Side-chain changes in a minibinder against a DUF35 domain-containing protein

The target was a bacterial DUF35 domain-containing protein.

Target sequence: MQGKITPKPTVETAPYWEACRNHELLIQQCSTCHHFQFYPRLMCTKCTNRKMQWKRATGHGTVKSFTIVHRAISKVYQMEAPYVVALIQLEEGPTMMSNIIKCNLQAVEIGMKVKVEFETWSESMTVPQFTPV

Starting binder: GYSKEKVMEMIAFVPELFMERPELINDPEKTKELIKNSDKGFPEKYVSPEMQDEIIENTRDYFRLQYGLGQ

Here is the predicted structure of the unmutated complex.
């Protein structure tokens, strides 16, 4: 927790981080083609239209793939090993990378249902993580 | 078919690569070249091109969002 590198908000990502402070996970939906995307961008990754709307995700998803990291390369970037890095498919469709926390690491499996749980890294920074449902 | 073990290895490998060489976050062609030529070996018969792209892109997005790297 202390000493970790924290996110550095940009114009594009600031609403996402503000919502995280309120324990809300924001994603974007294109107003034109209705495609959902996770990483905040100025335009839709499917149709390139520049009319993106912020939408609150339910925070529910499933583990699409994962690994257990047994040896951290840099202590300032991540949790102490061992920990889970996963690709989470959100209920709305997009995939995001995150950690699975508050569980037996050996119990993590593809298809496991998970829900967002927010973790405070500093006074000004709260990040989403995922825990088993 | 595809190999769950190789997918798990690649999910571990790409973040390590970006931590060691953050300049790759903005160089997808070099990233793909290094992955293709790595000792780990992620041939398409074990990790499909679509899954490789998904791992690479989600890891890039994670590093950009969480660490401000590559922006």
């Amino acid at each position: 927790m202390q000493g970790k590198i924290t996110p550095k908000p940009t114009v594009e990502t600031a609403p996402y981080w503000e919502a995280c402070r309120n324990h809300e996970l924001l994603i974007q939906q294109c107003s034109t083609c209705h495609h959902f995307q996770f990483y905040p961008r100025l335009m839709c990754t499917k149709c390139t239209n520049r009319k993106m709307q912020w939408k609150r995700a339910t925070g529910h998803g499933t583990v699409k793939s994962f690994t257990i990291v047994h040896r951290a390369i840099s202590k300032v970037y991540q949790m102490e090993a061992p920990y889970v890095v996963a690709l989470i498919q959100l209920e709305e469709g997009p995939t995001m990378m995150s950690n699975i926390i508050k569980c037996n690491l050996q119990a993590v499996e593809i298809g496991m249902k998970v829900k967002v749980e927010f973790e405070t890294w500093s006074e000004s920074m709260t990040v989403p993580q995922f825990t088993p449902v | 078919g595809y190999s769950k073990e190789k997918v798990m290895e690649m999910i571990a490998f790409v973040p390590e690569l970006f931590m060691e060489r953050p300049e790759l976050i903005n160089d997808p062609e070099k990233t793909k070249e290094l992955i293709k030529n790595s000792d780990k070996g992620f041939p398409e018969k074990y990790v499909s091109p679509e899954m490789q792209d998904e791992i690479i892109e989600n890891t890039r997005d994670y590093f950009r969002l969480q660490y401000g790297l590559g922006q």

All structures and effects on binding described here were computed rather than measured.

The first mutant combined I11H, E54Y and Y67L and was predicted to bind about as well as the start, which remained the running best. In helix 1, His11 kept isoleucine's contacts, hydrogen-bonded to target Ser65 and reached Ala86 and Leu87. In helix 4, Tyr54 gave up a salt bridge to target Lys64, and Leu67 lost target Tyr77. The pose also shifted, and gains and losses may have cancelled.

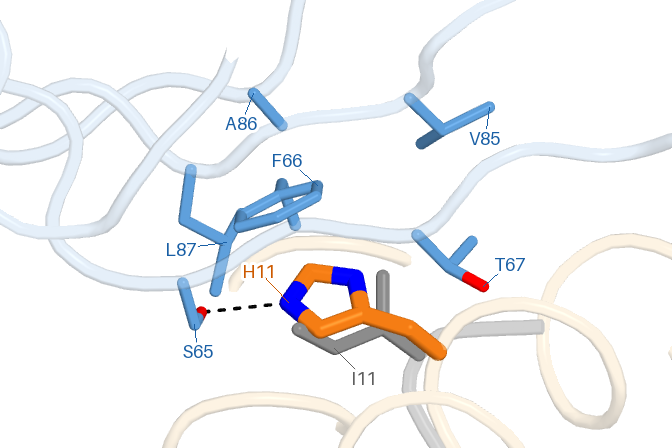
I11H beside target Ser65, Phe66 and Thr67, with the old side chain gray, the new one orange and target residues blue. Only one of the repeated predictions is pictured each time, with dashes for its possible hydrogen bonds; the text counts only contacts that most of the models share.

Q71A left predicted binding essentially unchanged and was not kept. The binder's terminal glutamine had only grazed target Thr10 and Tyr39, so little seems to have been lost when alanine made no lasting contact.

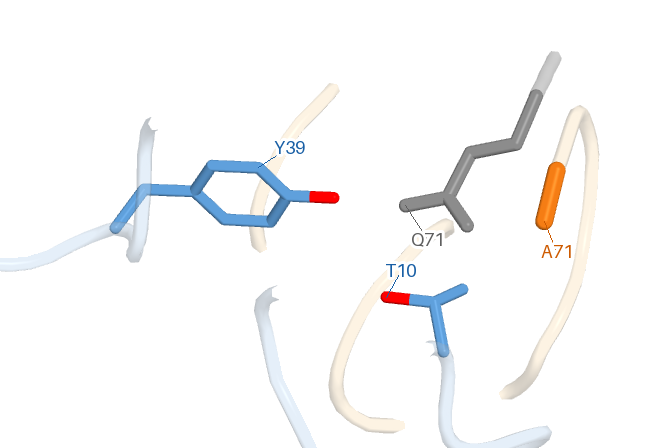
Q71A near target Thr10 and Tyr39.

L65I was predicted to diminish binding sharply. Leu65, in helix 4, had nestled among target Thr13, Tyr16, Trp17, Phe38, Tyr39 and Pro40. Isoleucine retained only Tyr16, Trp17 and Tyr39, suggesting that a side chain branched nearer the backbone fitted this largely aromatic patch poorly.

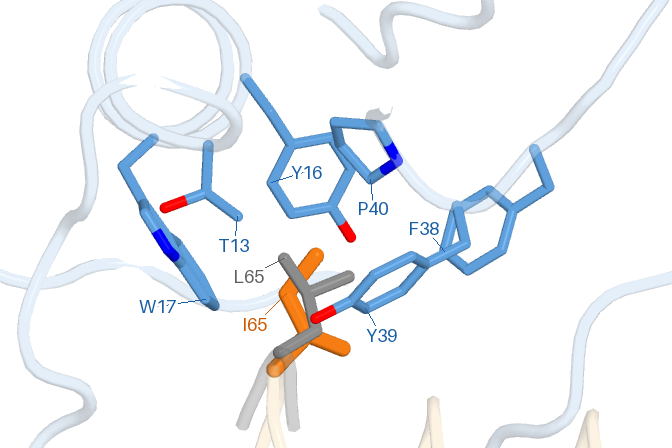
L65I among target Tyr16, Trp17, Phe38 and Tyr39.

A boost in binding was predicted for Y67M, which became the running best. The tyrosine had rested against target Ile5 and Tyr77, whereas methionine merely brushed Lys8. The binder shifted, however, and its Gln66 formed a backbone-to-backbone hydrogen bond with target Lys8. The benefit may have come from this repositioning more than from methionine's own contacts.

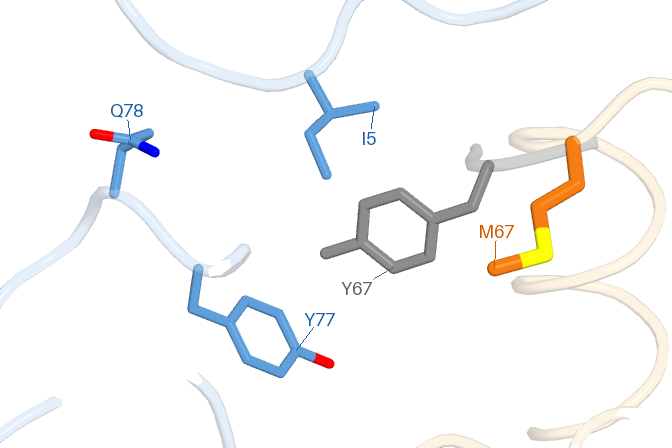
Y67M with target Ile5, Tyr77 and Gln78.

On that background, F63R was predicted to diminish binding. Phe63, in helix 4, had no stable target contact, and arginine only skimmed target Tyr77, while binder Gln66 lost target Trp17. The ring may have helped indirectly by supporting the binder's own structure.

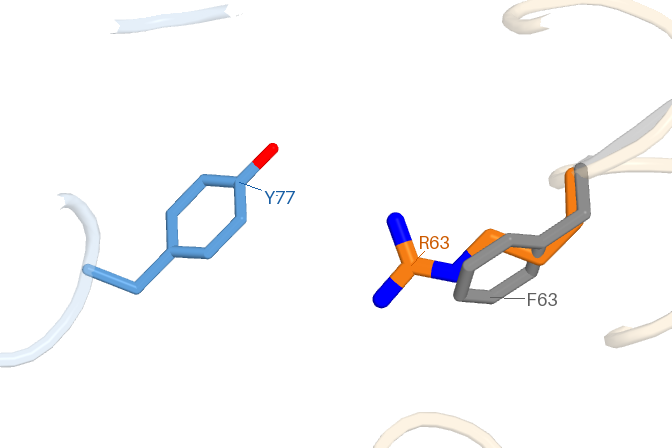
F63R near target Tyr77.

N58L made no appreciable difference to predicted binding and was set aside. Leucine lay against target Leu87 and Thr95 as asparagine had, so extra hydrophobicity at this helix 4 position apparently offered no net advantage.

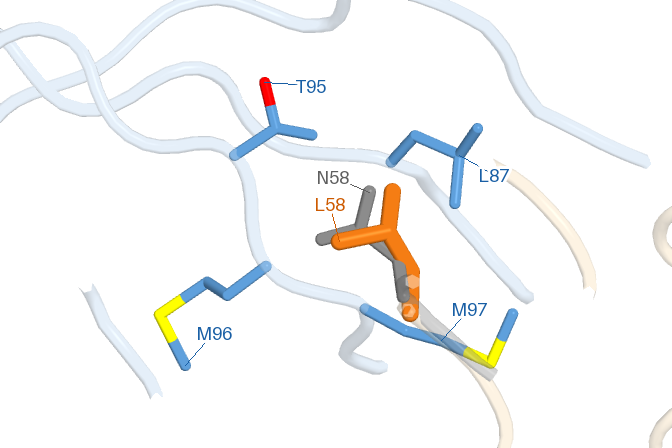
N58L beside target Leu87, Thr95, Met96 and Met97.

With R64E, binding was predicted to diminish. Arg64, in helix 4, had leaned on target Tyr39, close to the like charge of Arg41. Glutamate removed that repulsion and hydrogen-bonded to Tyr39, but the pose moved and binder Met8 lost its hold on target Thr67. Losses along helix 1 may have outweighed the local gain.

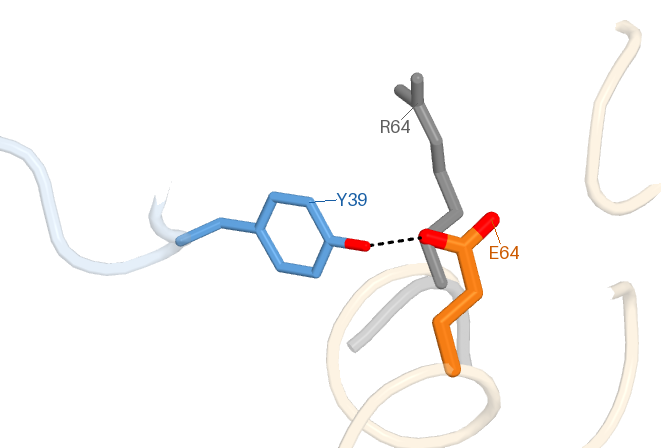
R64E beside target Tyr39.

Together, A12L, G68W and G70F were predicted to diminish binding severely. Ala12 of helix 1 had lightly touched target Thr67. In the binder's tail, Gly68 had grazed target Lys8 and Thr10, and the Gly70 backbone had hydrogen-bonded to target Tyr39. The mutant could not be placed reliably on the target. Crowding or lost tail flexibility was plausible, but no single change could be blamed.

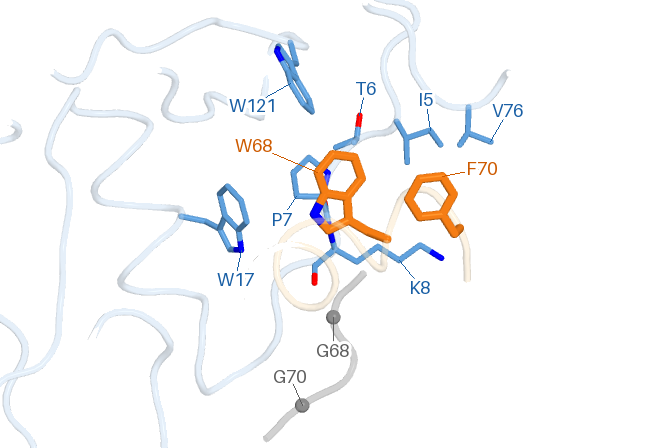
G68W and G70F laid onto the earlier pose, near target Ile5, Lys8, Trp17 and Trp121.

R64Y was predicted to diminish binding greatly. Tyrosine kept the contact with target Tyr39 and removed the positive charge near Arg41, while binder Gln66 lost target Trp17. These contacts did not explain so large a drop, but neither replacement of Arg64 had paid off despite easing the apparent repulsion.

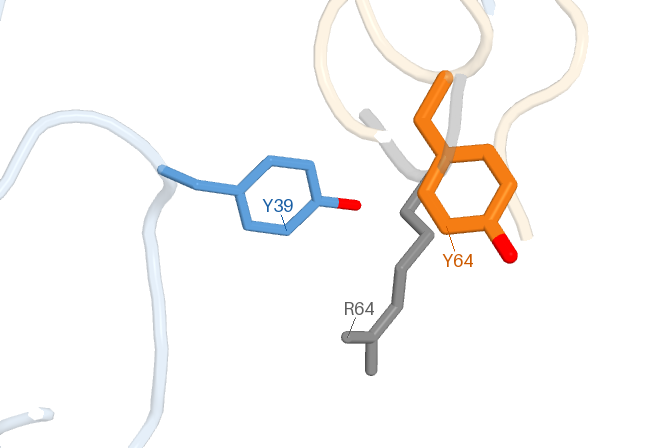
R64Y next to target Tyr39.

For V7L, the prediction was strongly diminished binding. Val7, in helix 1, had scarcely reached target Ser65, and leucine met it more fully. The interface offered no clear explanation, though the larger side chain may have disturbed the binder's internal packing.

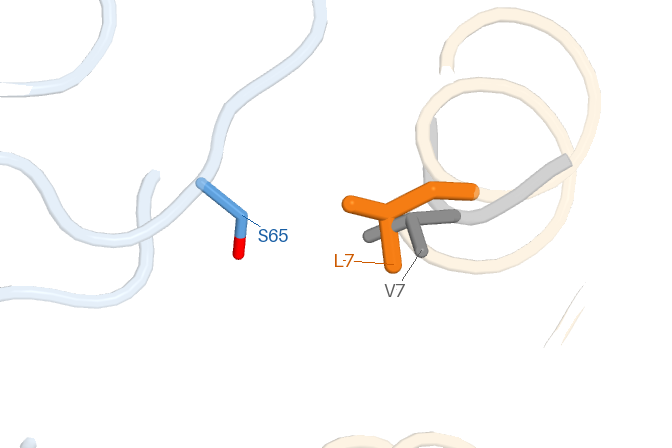
V7L beside target Ser65.

F63A was predicted to diminish binding steeply. Neither residue held a steady target contact, yet binder Met8, Thr59 and Arg64 lost target Phe66, Met97 and Tyr39, respectively. Taken with the milder loss from arginine, this suggested that bulk at position 63 helped hold the binding helices in place.

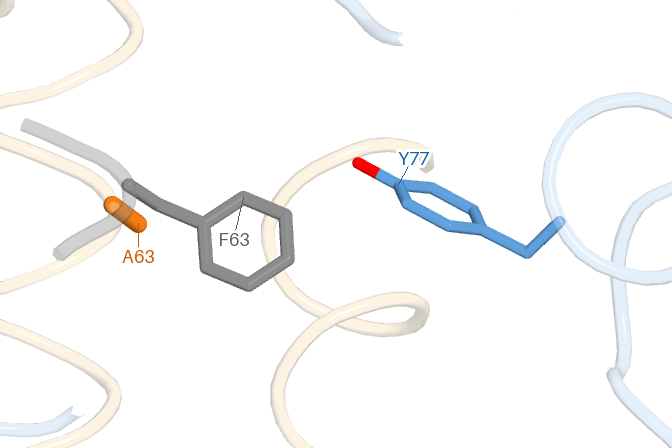
F63A near target Tyr77.

Predicted binding diminished with M67Q. Glutamine hydrogen-bonded to target Tyr77, where methionine had only brushed Lys8. The new bond may not have repaid the cost of drawing a polar amide out of water.

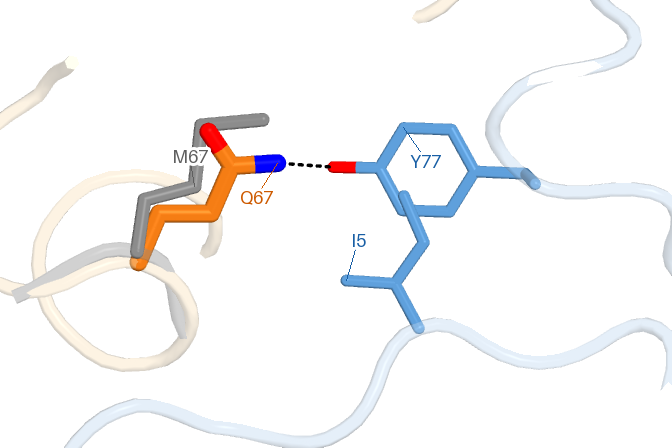
M67Q with target Ile5 and Tyr77.

D61N was predicted to boost binding and joined Y67M in the running best. This helix 4 residue stayed against target Tyr39, while its salt bridge to Arg41 became a hydrogen bond. The backbone of binder Asn58 also gained a hydrogen bond to target Tyr39, and binder Glu54 reached target Leu87. The neutral amide perhaps let the helix settle more favorably.

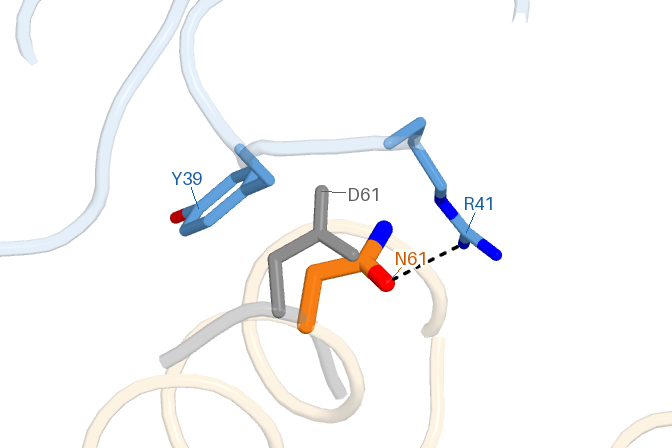
D61N beside target Tyr39 and Arg41.

Y62L was predicted to diminish binding drastically. Tyr62, in helix 4, had lain against target Met97, and with leucine no dependable pose emerged. Aromatic rings pair well with methionine sulfur, and a smaller aliphatic group probably could not supply the same surface.

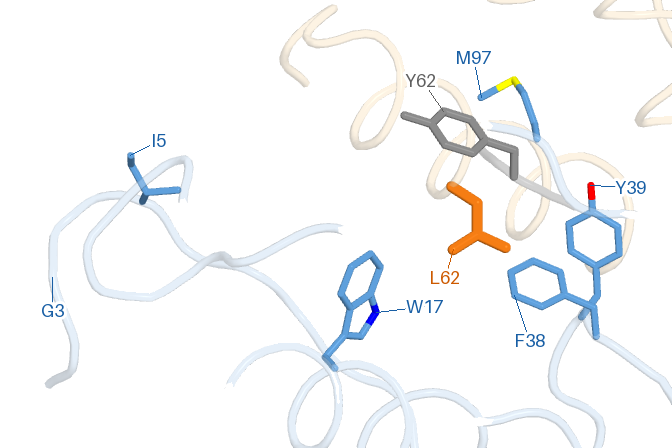
Y62L with target Trp17, Phe38, Tyr39 and Met97.

The mutant carrying P15I, Q66R and M67Y was predicted to boost binding and became the running best. In helix 1, Ile15 reached target Val69 and Val85, a hydrophobic surface that proline had left unused. Binder Gln66 had contacted target Ile5, Lys8 and Trp17. In a shifted pose, Arg66 instead formed a salt bridge with target Glu80, hydrogen-bonded to Asn99 and lay against Trp121, despite the nearby positive charge of Lys4.

The restored Tyr67 exchanged methionine's faint contacts for target Ile73 and Tyr77 and a hydrogen bond to Glu80. Binder Glu20 also gained a salt bridge to target Arg71. The gain could not be assigned to any one change, but the value of tyrosine at position 67 seemed to depend on its neighbors and the pose.

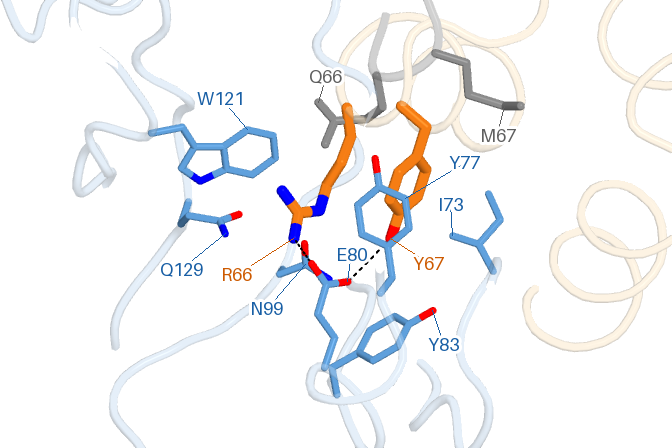
Q66R and M67Y, with the old binder laid onto the new pose, near target Ile73, Tyr77, Glu80, Asn99 and Trp121.

Predicted binding held about level with T59V, which was not carried forward. Threonine and valine are similar in shape, and both touched target Met97 from helix 4, so the hydroxyl appeared dispensable.

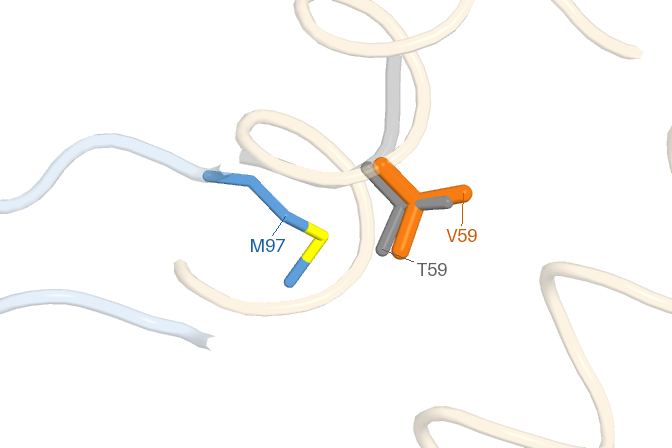
T59V beside target Met97.

Y67R was predicted to diminish binding. Arginine preserved the contacts with target Ile73 and Tyr77 but lost the hydrogen bond to Glu80, and binder Arg66 parted from target Trp121. In this pose, tyrosine's rigid ring probably presented a donor to Glu80 better than the flexible, charged chain did.

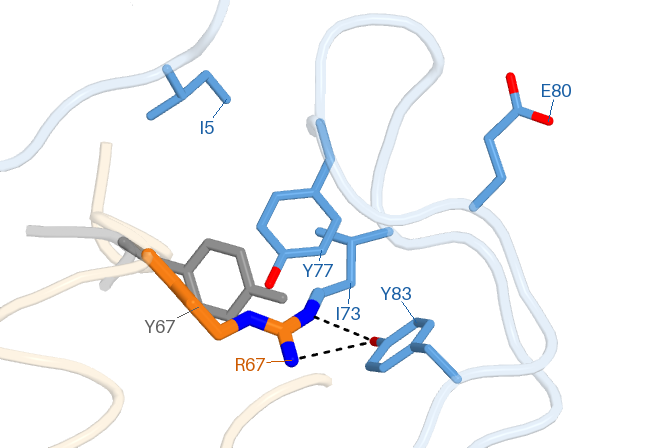
Y67R among target Ile73, Tyr77 and Glu80.

Combining I11M, A12N and Y62N was predicted to diminish binding. Met11 traded target Met97 for Phe66 and Ala86, and Asn12 added a hydrogen bond to the backbone of target Ile68. Asn62 kept only target Met97, whereas tyrosine had also covered Val85, Ser98 and Asn99 and hydrogen-bonded to Asn99. Losing the ring was a plausible cause, consistent with Y62L, although this mutant did not isolate it.

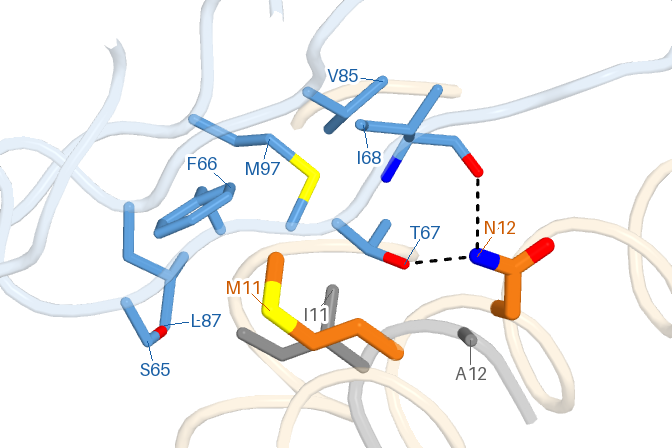
I11M and A12N along target Ser65, Phe66, Thr67 and Ile68.

The best design overall carried P15I, D61N and Q66R, with position 67 back at its original tyrosine. It was predicted to bind far better than the start, through a confidently modelled interface.

Final binder: GYSKEKVMEMIAFVIELFMERPELINDPEKTKELIKNSDKGFPEKYVSPEMQDEIIENTRNYFRLRYGLGQ

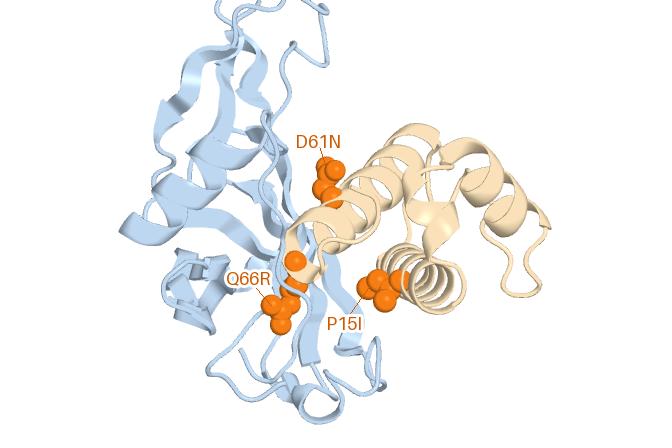
The final complex, with the target pale blue, the binder pale orange and side chains that differ from the start as orange spheres.

Against this target, the predictions favored an interface carried by helix 4: leucine at 65 for the aromatic patch of target Tyr16, Trp17, Phe38 and Tyr39, tyrosine at 62 over target Met97, and a neutral amide at 61 beside target Tyr39. They favored Ile15, Arg66 and Tyr67 as a set, with the isoleucine on target Val69 and Val85 and the other two engaging target Glu80. They also favored keeping binder Val7, Phe63 and Arg64, which mattered more than their contacts implied, while positions 58, 59 and 71 tolerated the changes tried. They disfavored isoleucine at 65, smaller or nonaromatic residues at 62 and 63, glutamine or arginine at 67, and bulk added jointly at 12, 68 and 70.